# Nanobody design against a DUF5606 domain-containing protein

The target is a DUF5606 domain-containing protein from Saprospirales.

Target sequence: MNIKDLVVVTGIPGIQRIAASRNNGMMVEDLDSGKVHFASIRKHQFSPLESISIYTDDSDAVELKAVLQSMLDNLEETPPVPPNSKPEDLRMYFSKILPNYDRDQVHVSDIKKLIRWFHFLNERGFLTAAADEEE

Starting nanobody (VHH), numbered sequentially along the chain: QVQLVESGGGLVQPGGSLRLSCAASGFPFRFYGMTWVRQAPGKGPEWIATIIGKDIKFYADSTKGRFTISRDNAKNTLYLQMTSLKPEDTALYYCARMPQFNSGGGPYDYRGPGTQVTVSS

Modelled complex:
Amino acid sequence: MNIKDLVVVTGIPGIQRIAASRNNGMMVEDLDSGKVHFASIRKHQFSPLESISIYTDDSDAVELKAVLQSMLDNLEETPPVPPNSKPEDLRMYFSKILPNYDRDQVHVSDIKKLIRWFHFLNERGFLTAAADEEE
Amino acid sequence: QVQLVESGGGLVQPGGSLRLSCAASGFPFRFYGMTWVRQAPGKGPEWIATIIGKDIKFYADSTKGRFTISRDNAKNTLYLQMTSLKPEDTALYYCARMPQFNSGGGPYDYRGPGTQVTVSS
């Protein structure tokens, strides 16, 4: 999978591509329309997907890439529950994906977001083995 | 428990240089965006610079070209190299950790106590 150029930006829906960096912000590209917008660091918080992590119960964390890979590896046996599922169903699903996740710091809303990101990325081919270039 | 401890402040003359350090512990430092903020007496906090990941860097216009943010993930340390210092750079400088997951809270979830920088003629 290849997510190194992808970023989440507060106030802008969805996952964006990093098109260019500036001193005071970032040019980001909508993956569907191809439109490029400037997002100011003063107005937005940037989270490159490569730097996102999920807390575990040992006071450490795992990379988002590893969690997405676990979701892929379990897709046949344990497909993601719908994001609008009951909280207990969301937690049960995620317990199978990352059994040692920190239940105090990883909230239901975070699990919903992860499921939405998984589908968004998978539908666009970012999670396939063909997208896993050398780096 | 998250800890951020700044050091390297002090008294310098105008035109001088300082290197601030922020020692981080109690969290997986490499996964967090980090920010320098300063606060002068009687003023609100002022964002100075942010580093996200290894090499994505942003700077306030007030310090552009004079300050450089960097990090050493192996040492869990954030740096701010300051040059061409001016009296208006006098402030308490602190580092702050940006929250994970981008779920909407404030821009920082933890900050250090800060290190004083005084630029005086």
């Amino acid at each position: 999978m290849n997510i190194k150029d992808l970023v989440v930006v507060t106030g802008i829906p969805g996952i964006q591509r990093i098109a260019a960096s500036r001193n005071n912000g970032m040019m980001v590209e909508d993956l569907d329309s191809g439109k490029v917008h400037f997002a100011s660091i003063r107005k937005h918080q940037f989270s490159p997907l490569e730097s996102i992590s999920i807390y575990t119960d040992d006071s450490d964390a795992v990379e988002l890439k590893a969690v997405l890979q676990s979701m892929l590896d379990n897709l046949e046996e344990t497909p993601p529950v719908p994001p609008n599922s009951k909280p207990e169903d969301l937690r049960m699903y995620f317990s199978k994906i990352l059994p040692n996740y920190d239940r105090d710091q990883v909230h239901v809303s975070d699990i919903k977001k992860l499921i939405r990101w998984f589908h968004f990325l998978n539908e666009r081919g970012f999670l396939t083995a063909a997208a896993d270039e050398e780096e | 428990q998250v800890q951020l401890v700044e050091s390297g402040g002090g008294l310098v003359q105008p035109g001088g240089s300082l290197r601030l350090s922020c020692a981080a512990s109690g969290f997986p430092f490499r996964f967090y965006g980090m920010t320098w903020v300063r606060q002068a007496p009687g003023k609100g906090p002022e964002w100075i610079a942010t580093i996200i990941g290894k090499d994505i860097k942003f700077y306030a216009d007030s310090t552009k070209g004079r300050f450089t943010i960097s990090r050493d993930n192996a040492k869990n340390t954030l740096y701010l190299q300051m040059t061409s210092l001016k009296p208006e750079d006098t402030a308490l400088y602190y580092c702050a950790r940006m929250p994970q997951f981008n779920s909407g809270g404030g821009p920082y979830d933890y900050r250090g106590p800060g290190t004083q920088v005084t630029v005086s003629s």

Every structure and outcome here is predicted, and none rests on a binding measurement.

## CDR1 and the other binding loops

Variant 1 makes the binder changes Phe31→Leu + Pro107→Leu. Phe31, in CDR1, rests against the target's Ser53, Ala61 and Glu63, while Pro107, in CDR3, grazes its Gln45. Through these changes, predicted affinity falls, and the starting design stays. Leu31 keeps only target Ser53, and Leu107 just brushes target Ile41 and Gln45. The flat ring may cover this surface better than leucine, though neither change is isolated here.

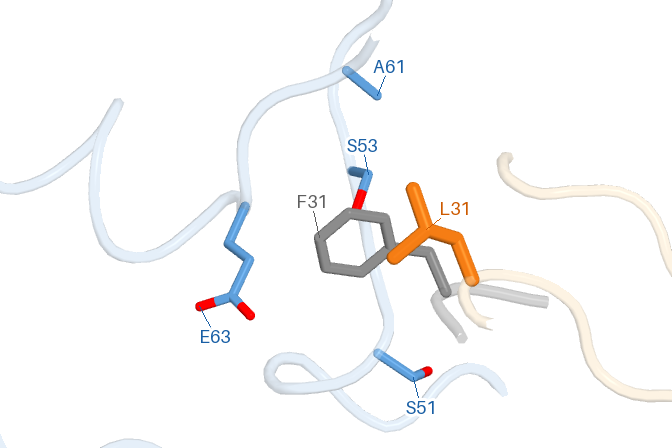
Phe31→Leu beside target Ser53, Ala61 and Glu63, with the old side chain gray, the new one orange and target residues blue. Throughout, dashed lines are the polar contacts of just the one model drawn; the text counts only contacts that most of the models share.

Variant 2 is Phe31→Gln + Ile56→Trp + Ser103→Asn. Besides the same ring, it replaces Ile56, a CDR2 residue lying on target Met26, and Ser103, a CDR3 residue without a lasting contact. The combination seems to hurt predicted binding badly and is dropped. The binder cannot be placed reliably, so lost ring packing and crowding by tryptophan are only guesses.

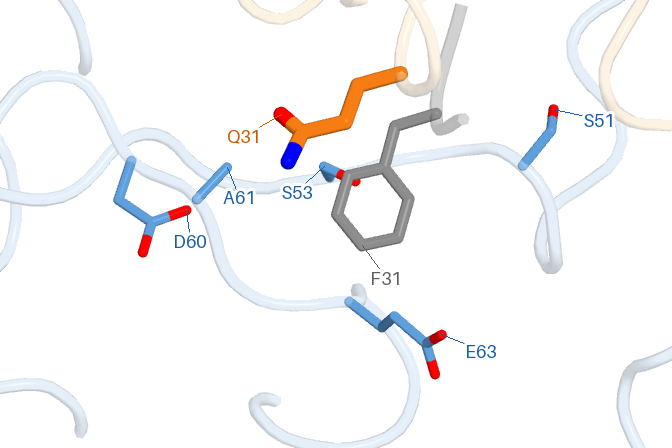
Phe31→Gln with target Ser53, Ala61 and Glu63.

Variant 3, Met98→Thr + Gly106→Glu, alters CDR3 residues that each skim target Gln45. Here the call is that predicted binding is about flat, so the starting design stays. Thr98 has no stable contact, Glu106 makes a backbone hydrogen bond to target Gln45, and the binder's Pro99 loses its packing there. Gain and loss may cancel.

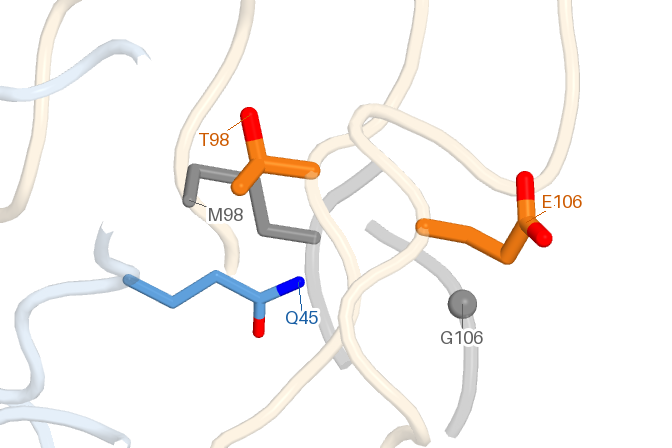
Met98→Thr + Gly106→Glu around target Gln45.

## CDR2 and the middle of CDR3

Variant 4 is Phe58→Tyr + Tyr59→Arg + Pro99→Ala. In CDR2, Phe58 sits among target Asn23, Gly25, Ile41 and Phe46, and Tyr59 hydrogen-bonds to that asparagine, backbone to backbone. Pro99 leans on target Gln45. With the binder so modified, computed affinity falls steeply, and the changes are discarded. No dependable pose emerges. One possibility is that the site around Phe58 has no room for an added hydroxyl.

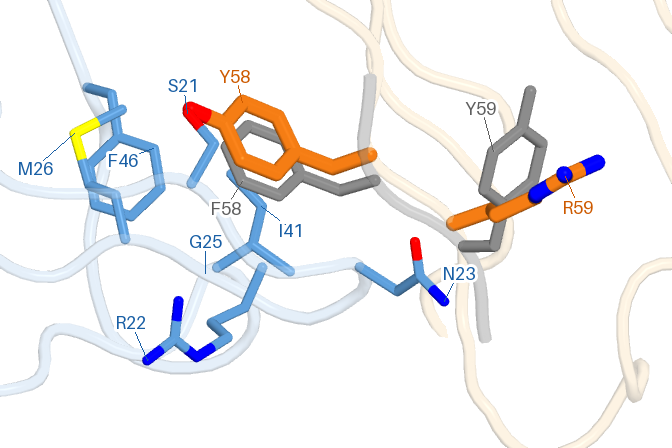
Phe58→Tyr + Tyr59→Arg with target Asn23, Gly25, Ile41 and Phe46.

Variant 5, Gly53→Leu, replaces a CDR2 glycine that has no consistent target contact. The change seems to help predicted binding, and this becomes the best design so far. Leu53 lies against target Pro48, Glu50 and Ser51, although the binder's Phe31 loses touch with target Ala61. Leucine probably covers surface that glycine leaves open, with the proline ring as a natural nonpolar partner.

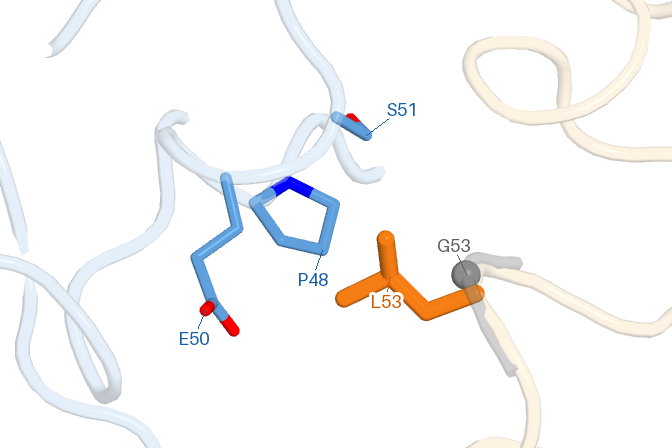
Gly53→Leu with target Pro48, Glu50 and Ser51.

Variant 6 applies Phe101→Leu + Asn102→Leu in CDR3, where Phe101 contacts the target's helical Lys113 and Trp117 and Asn102 grazes its Gln45. The call for this pair is that predicted binding is up, and both are carried forward. Leu101 meets target Val8, Ser47 and Trp117, while Leu102 reaches target Ile52, Ile54, Asp110, Leu114 and Trp117. Together they appear to cover this largely hydrophobic patch more fully.

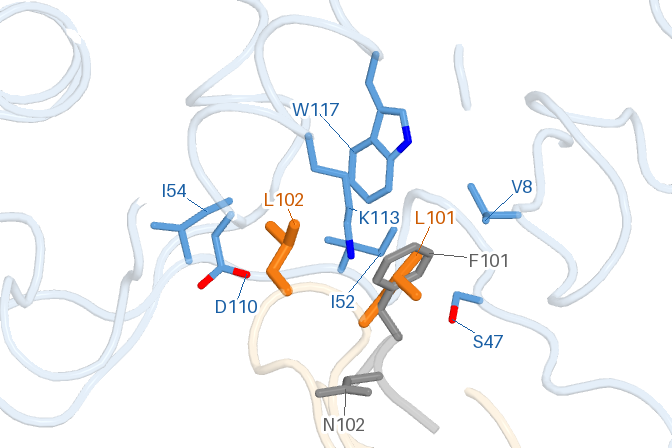
Phe101→Leu + Asn102→Leu with target Val8, Ile52, Asp110 and Trp117.

Variant 7, Leu53→Gly + Leu101→Phe, replaces the leucine on target Pro48, Glu50 and Ser51 and the one on target Val8, Ser47 and Trp117. Through this pair, modelled affinity falls sharply, so the leucines stay. Gly53 only skims target Ser51, and Phe101 touches target Val8, Lys113 and Trp117. The binder's Gln100 gains a hydrogen bond to target Ser53, but its Leu102 loses target Leu114, suggesting that the ring competes with its neighbour for space.

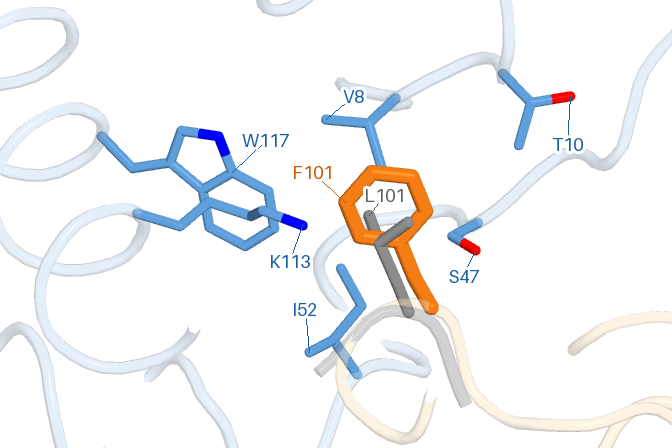
Leu101→Phe with target Val8, Ser47, Lys113 and Trp117.

Variant 8 makes Leu53→Gly alone, at the same patch around target Pro48. The change seems to hurt predicted binding and is not kept. Only a faint contact with target Ser51 remains, which supports the value of the leucine's packing. The loss is smaller than in variant 7, implying that Phe101 carries its own cost in that design.

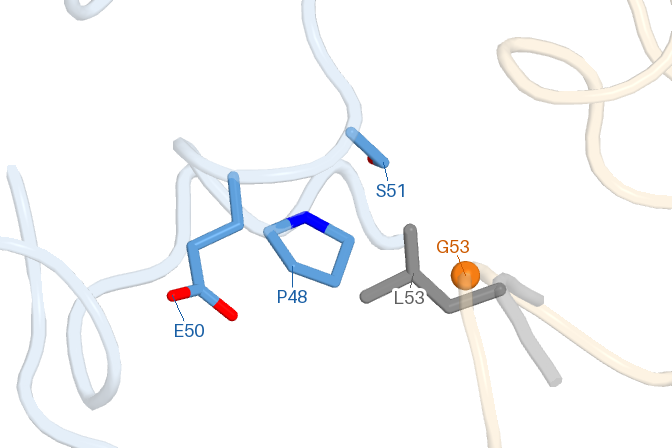
Leu53→Gly with target Pro48, Glu50 and Ser51.

Variant 9 is Phe31→Lys + Leu53→Gly + Leu102→Asn. The old residues cover, respectively, the target's Ser53, Ala61 and Glu63, its Pro48 patch, and its hydrophobic patch around Ile52 and Trp117. The call is that predicted binding is far down, and nothing is retained. There is no trustworthy pose to interpret, but removing nonpolar packing from every loop at once is a plausible cause.

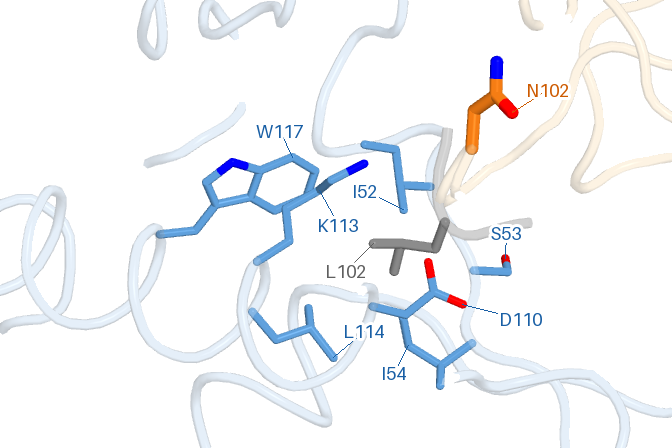
Leu102→Asn with target Ile52, Asp110, Leu114 and Trp117.

Variant 10 is Lys57→Arg + Leu101→Trp + Leu102→Asn. Lys57, in CDR2, brushes target Arg22, while the leucines share target Trp117, with Leu102 also on target Ile52, Ile54, Asp110 and Leu114. Through these changes, predicted affinity rises, giving a new best design so far. Trp101 spans target Ile52, Asp110, Lys113, Leu114 and Trp117 and hydrogen-bonds to the backbone of target Ser53. Asn102 rests on target Asp110 and hydrogen-bonds to it, and Arg57 remains marginal. The large indole probably takes over much of Leu102's packing, freeing that position for a polar role, but no single change can be credited.

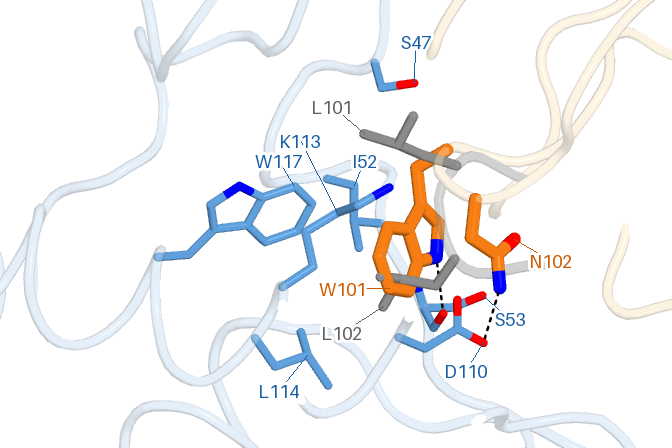
Leu101→Trp + Leu102→Asn with target Ile52, Ser53, Asp110 and Trp117.

Variant 11, Leu53→Gly + Trp101→Phe, exchanges the side chains on the target's Pro48 and Trp117 patches. The pair seems to hurt predicted binding greatly and is dropped. Gly53 hardly reaches target Ser51. Phe101 still covers the hydrophobic patch and makes a backbone hydrogen bond to target Lys113, but the bond to target Ser53 is gone, as is binder Phe58's contact with target Met26. Phenylalanine has no ring NH to donate, which may add to the cost of losing Leu53.

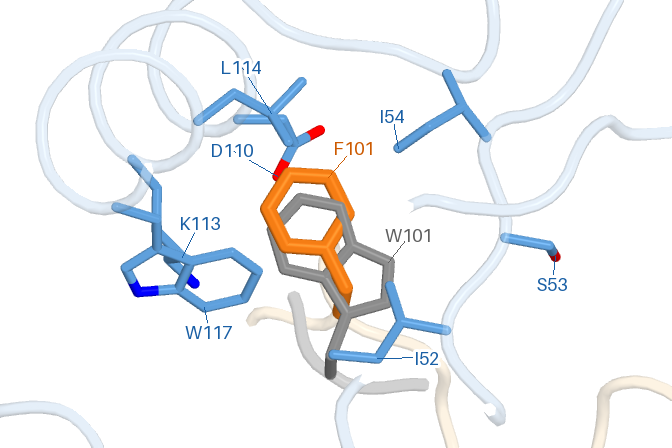
Trp101→Phe with target Ile52, Ser53, Lys113 and Trp117.

## Around target Glu63 and Gln45

Variant 12 is Phe31→Lys + Leu53→Gly + Pro107→Ser. Phe31 lies on target Ser53, Ala61 and Glu63, Leu53 covers the target's Pro48 patch, and Pro107 grazes its Gln45. The call is that computed binding is sharply down, so variant 10 stands. Lys31 keeps target Ser53 and forms a salt bridge with target Glu63, while Gly53 and Ser107 offer little or no contact. Binder Trp101 gains target Ile54, but binder Pro28 and Pro99 lose target Tyr55 and Gln45, respectively. The new charge pair apparently cannot repay the lost packing.

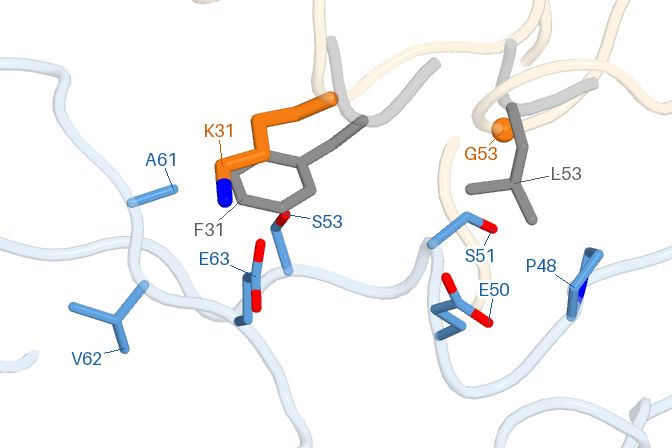
Phe31→Lys + Leu53→Gly with target Pro48, Ser51, Ser53 and Glu63.

Variant 13 makes Pro107→Leu alone, at that light contact with target Gln45. With the binder modified this way, expected affinity holds roughly steady, and proline is retained. Leu107 finds no lasting partner, so the position probably contributes little. This points to Phe31→Leu as the likelier cause of the loss in variant 1, although the background differs.

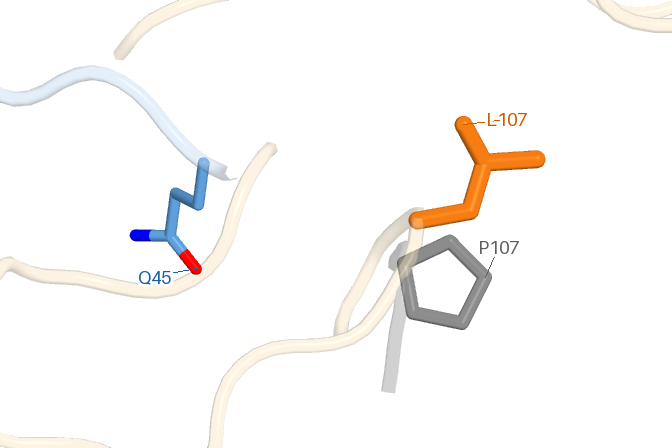
Pro107→Leu near target Gln45.

## The target's Phe46 and Trp117 patches

Variant 14 is Ile52→Arg + Pro99→Gln + Trp101→Ser. The binder's Ile52, in CDR2, sits on target Phe46 and Pro48, Pro99 meets target Gln45, and Trp101 fills the patch beside target Trp117. These changes seem to hurt modelled binding severely and are discarded. The binder's placement is too uncertain to give contacts. A charge against nonpolar residues and a small serine in place of the indole could both be costly.

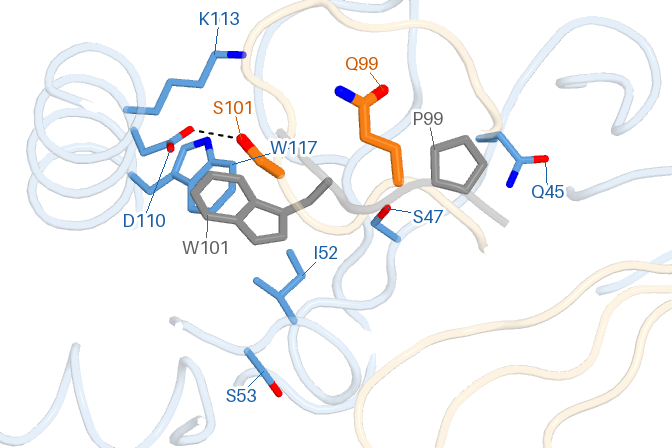
Pro99→Gln + Trp101→Ser with target Gln45, Ile52, Lys113 and Trp117.

Variant 15 is Leu53→Tyr + Phe58→Tyr. Leu53 covers target Pro48, Glu50 and Ser51, and Phe58 nestles among target Asn23, Gly25, Met26, Ile41 and Phe46. Here the call is that predicted binding is far down, and neither change is kept. The binder shifts, leaving Tyr53 with only faint contacts and Tyr58 with no stable ones. Binder Ile52 and Ile56 lose their packing too, though Trp101 gains target Ile54. The CDR2 face may be too snug for extra bulk or a buried hydroxyl. That fits variant 4, but Phe58→Tyr is never tested alone.

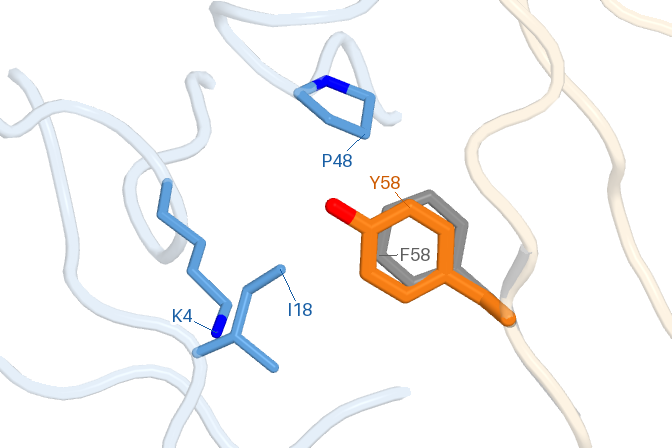
Phe58→Tyr with target Lys4, Ile18 and Pro48, the earlier binder overlaid on this variant's pose.

Variant 16 is Tyr32→His + Trp101→Leu. Tyr32, in CDR1, hydrogen-bonds to target Tyr55, and Trp101 combines broad packing with its bond to target Ser53. Through this pair, predicted affinity falls, and the best design so far is unchanged. His32 preserves the bond to target Tyr55. Leu101 touches target Ile52, Asp110 and Trp117 and makes a backbone hydrogen bond to target Lys113, but gives up target Leu114 and Ser53. Binder Asn102 and Pro99 lose their contacts as well, so a poorer CDR3 fit is the likelier explanation.

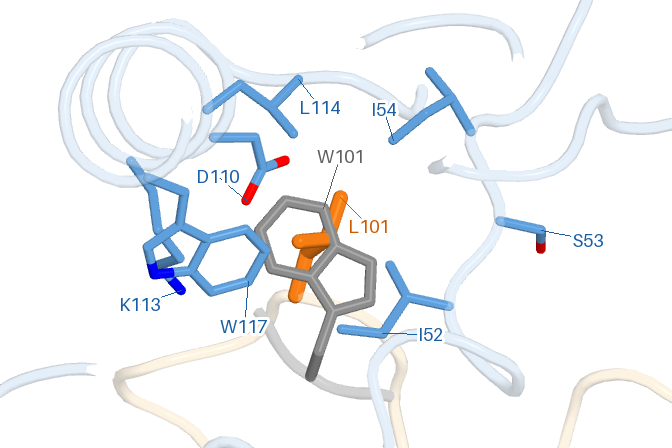
Trp101→Leu with target Ile52, Asp110, Lys113, Leu114 and Trp117.

Variant 17, Leu53→Gly + Trp101→Leu, alters the residues covering the target's Pro48 and Trp117 patches. The combination seems to hurt predicted binding heavily and is dropped. Gly53 merely brushes target Ser51, and Leu101 holds only target Ile52 and Trp117. Binder Pro107 gains a backbone hydrogen bond to target Gln45, which appears too little to offset thinner packing in both loops.

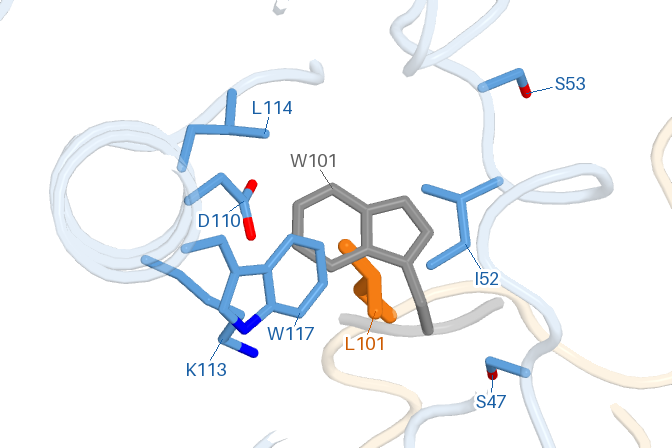
Trp101→Leu with target Ser47, Ile52, Ser53 and Trp117.

## The whole interface

The best design overall is variant 10, which differs from the start by Gly53→Leu + Lys57→Arg + Phe101→Trp. It is predicted to bind far better than the starting design, and its interface is modelled with confidence.

Final sequence: QVQLVESGGGLVQPGGSLRLSCAASGFPFRFYGMTWVRQAPGKGPEWIATIILKDIRFYADSTKGRFTISRDNAKNTLYLQMTSLKPEDTALYYCARMPQWNSGGGPYDYRGPGTQVTVSS

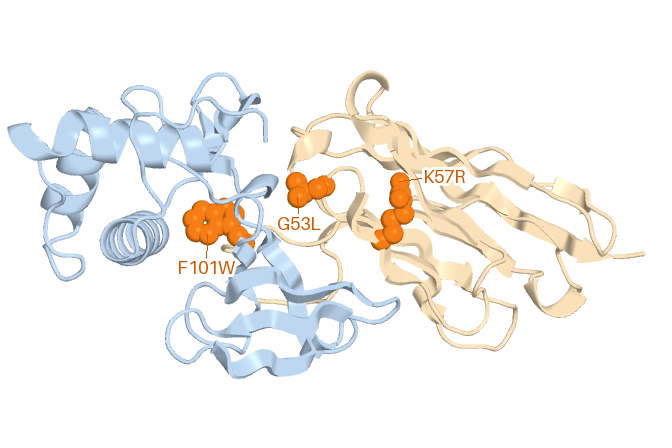
The final complex, with the target pale blue, the binder pale orange and side chains that differ from the start as orange spheres.

The predictions favor close nonpolar packing from CDR2 and CDR3 together. The clearest case is leucine at binder position 53, against target Pro48, which beats glycine in direct comparisons. At the patch formed by target Ile52, Leu114 and Trp117, they favor a large aromatic hydrogen-bond donor, binder Trp101, with polar Asn102 beside it to engage target Asp110. Leucine at 101 does well only when paired with leucine at 102.

The best design also retains binder Ile52, Ile56 and Phe58 across the target surface around Met26 and Phe46, and Phe31 and Tyr32 in CDR1, though these are varied only in combinations. Binder Tyr59 and Pro99 add contacts with target Asn23 and Gln45. The packing of binder Pro28 and framework Trp47, and the salt bridge from binder Arg30 to target Asp60, are modelled but untested.

The changes tried at binder positions 98, 106 and 107 offer no predicted gain. The predictions argue against glycine at 53, and against combinations that shrink Trp101, replace the Phe31 ring, put tyrosine at 58 or bring a charge to position 52.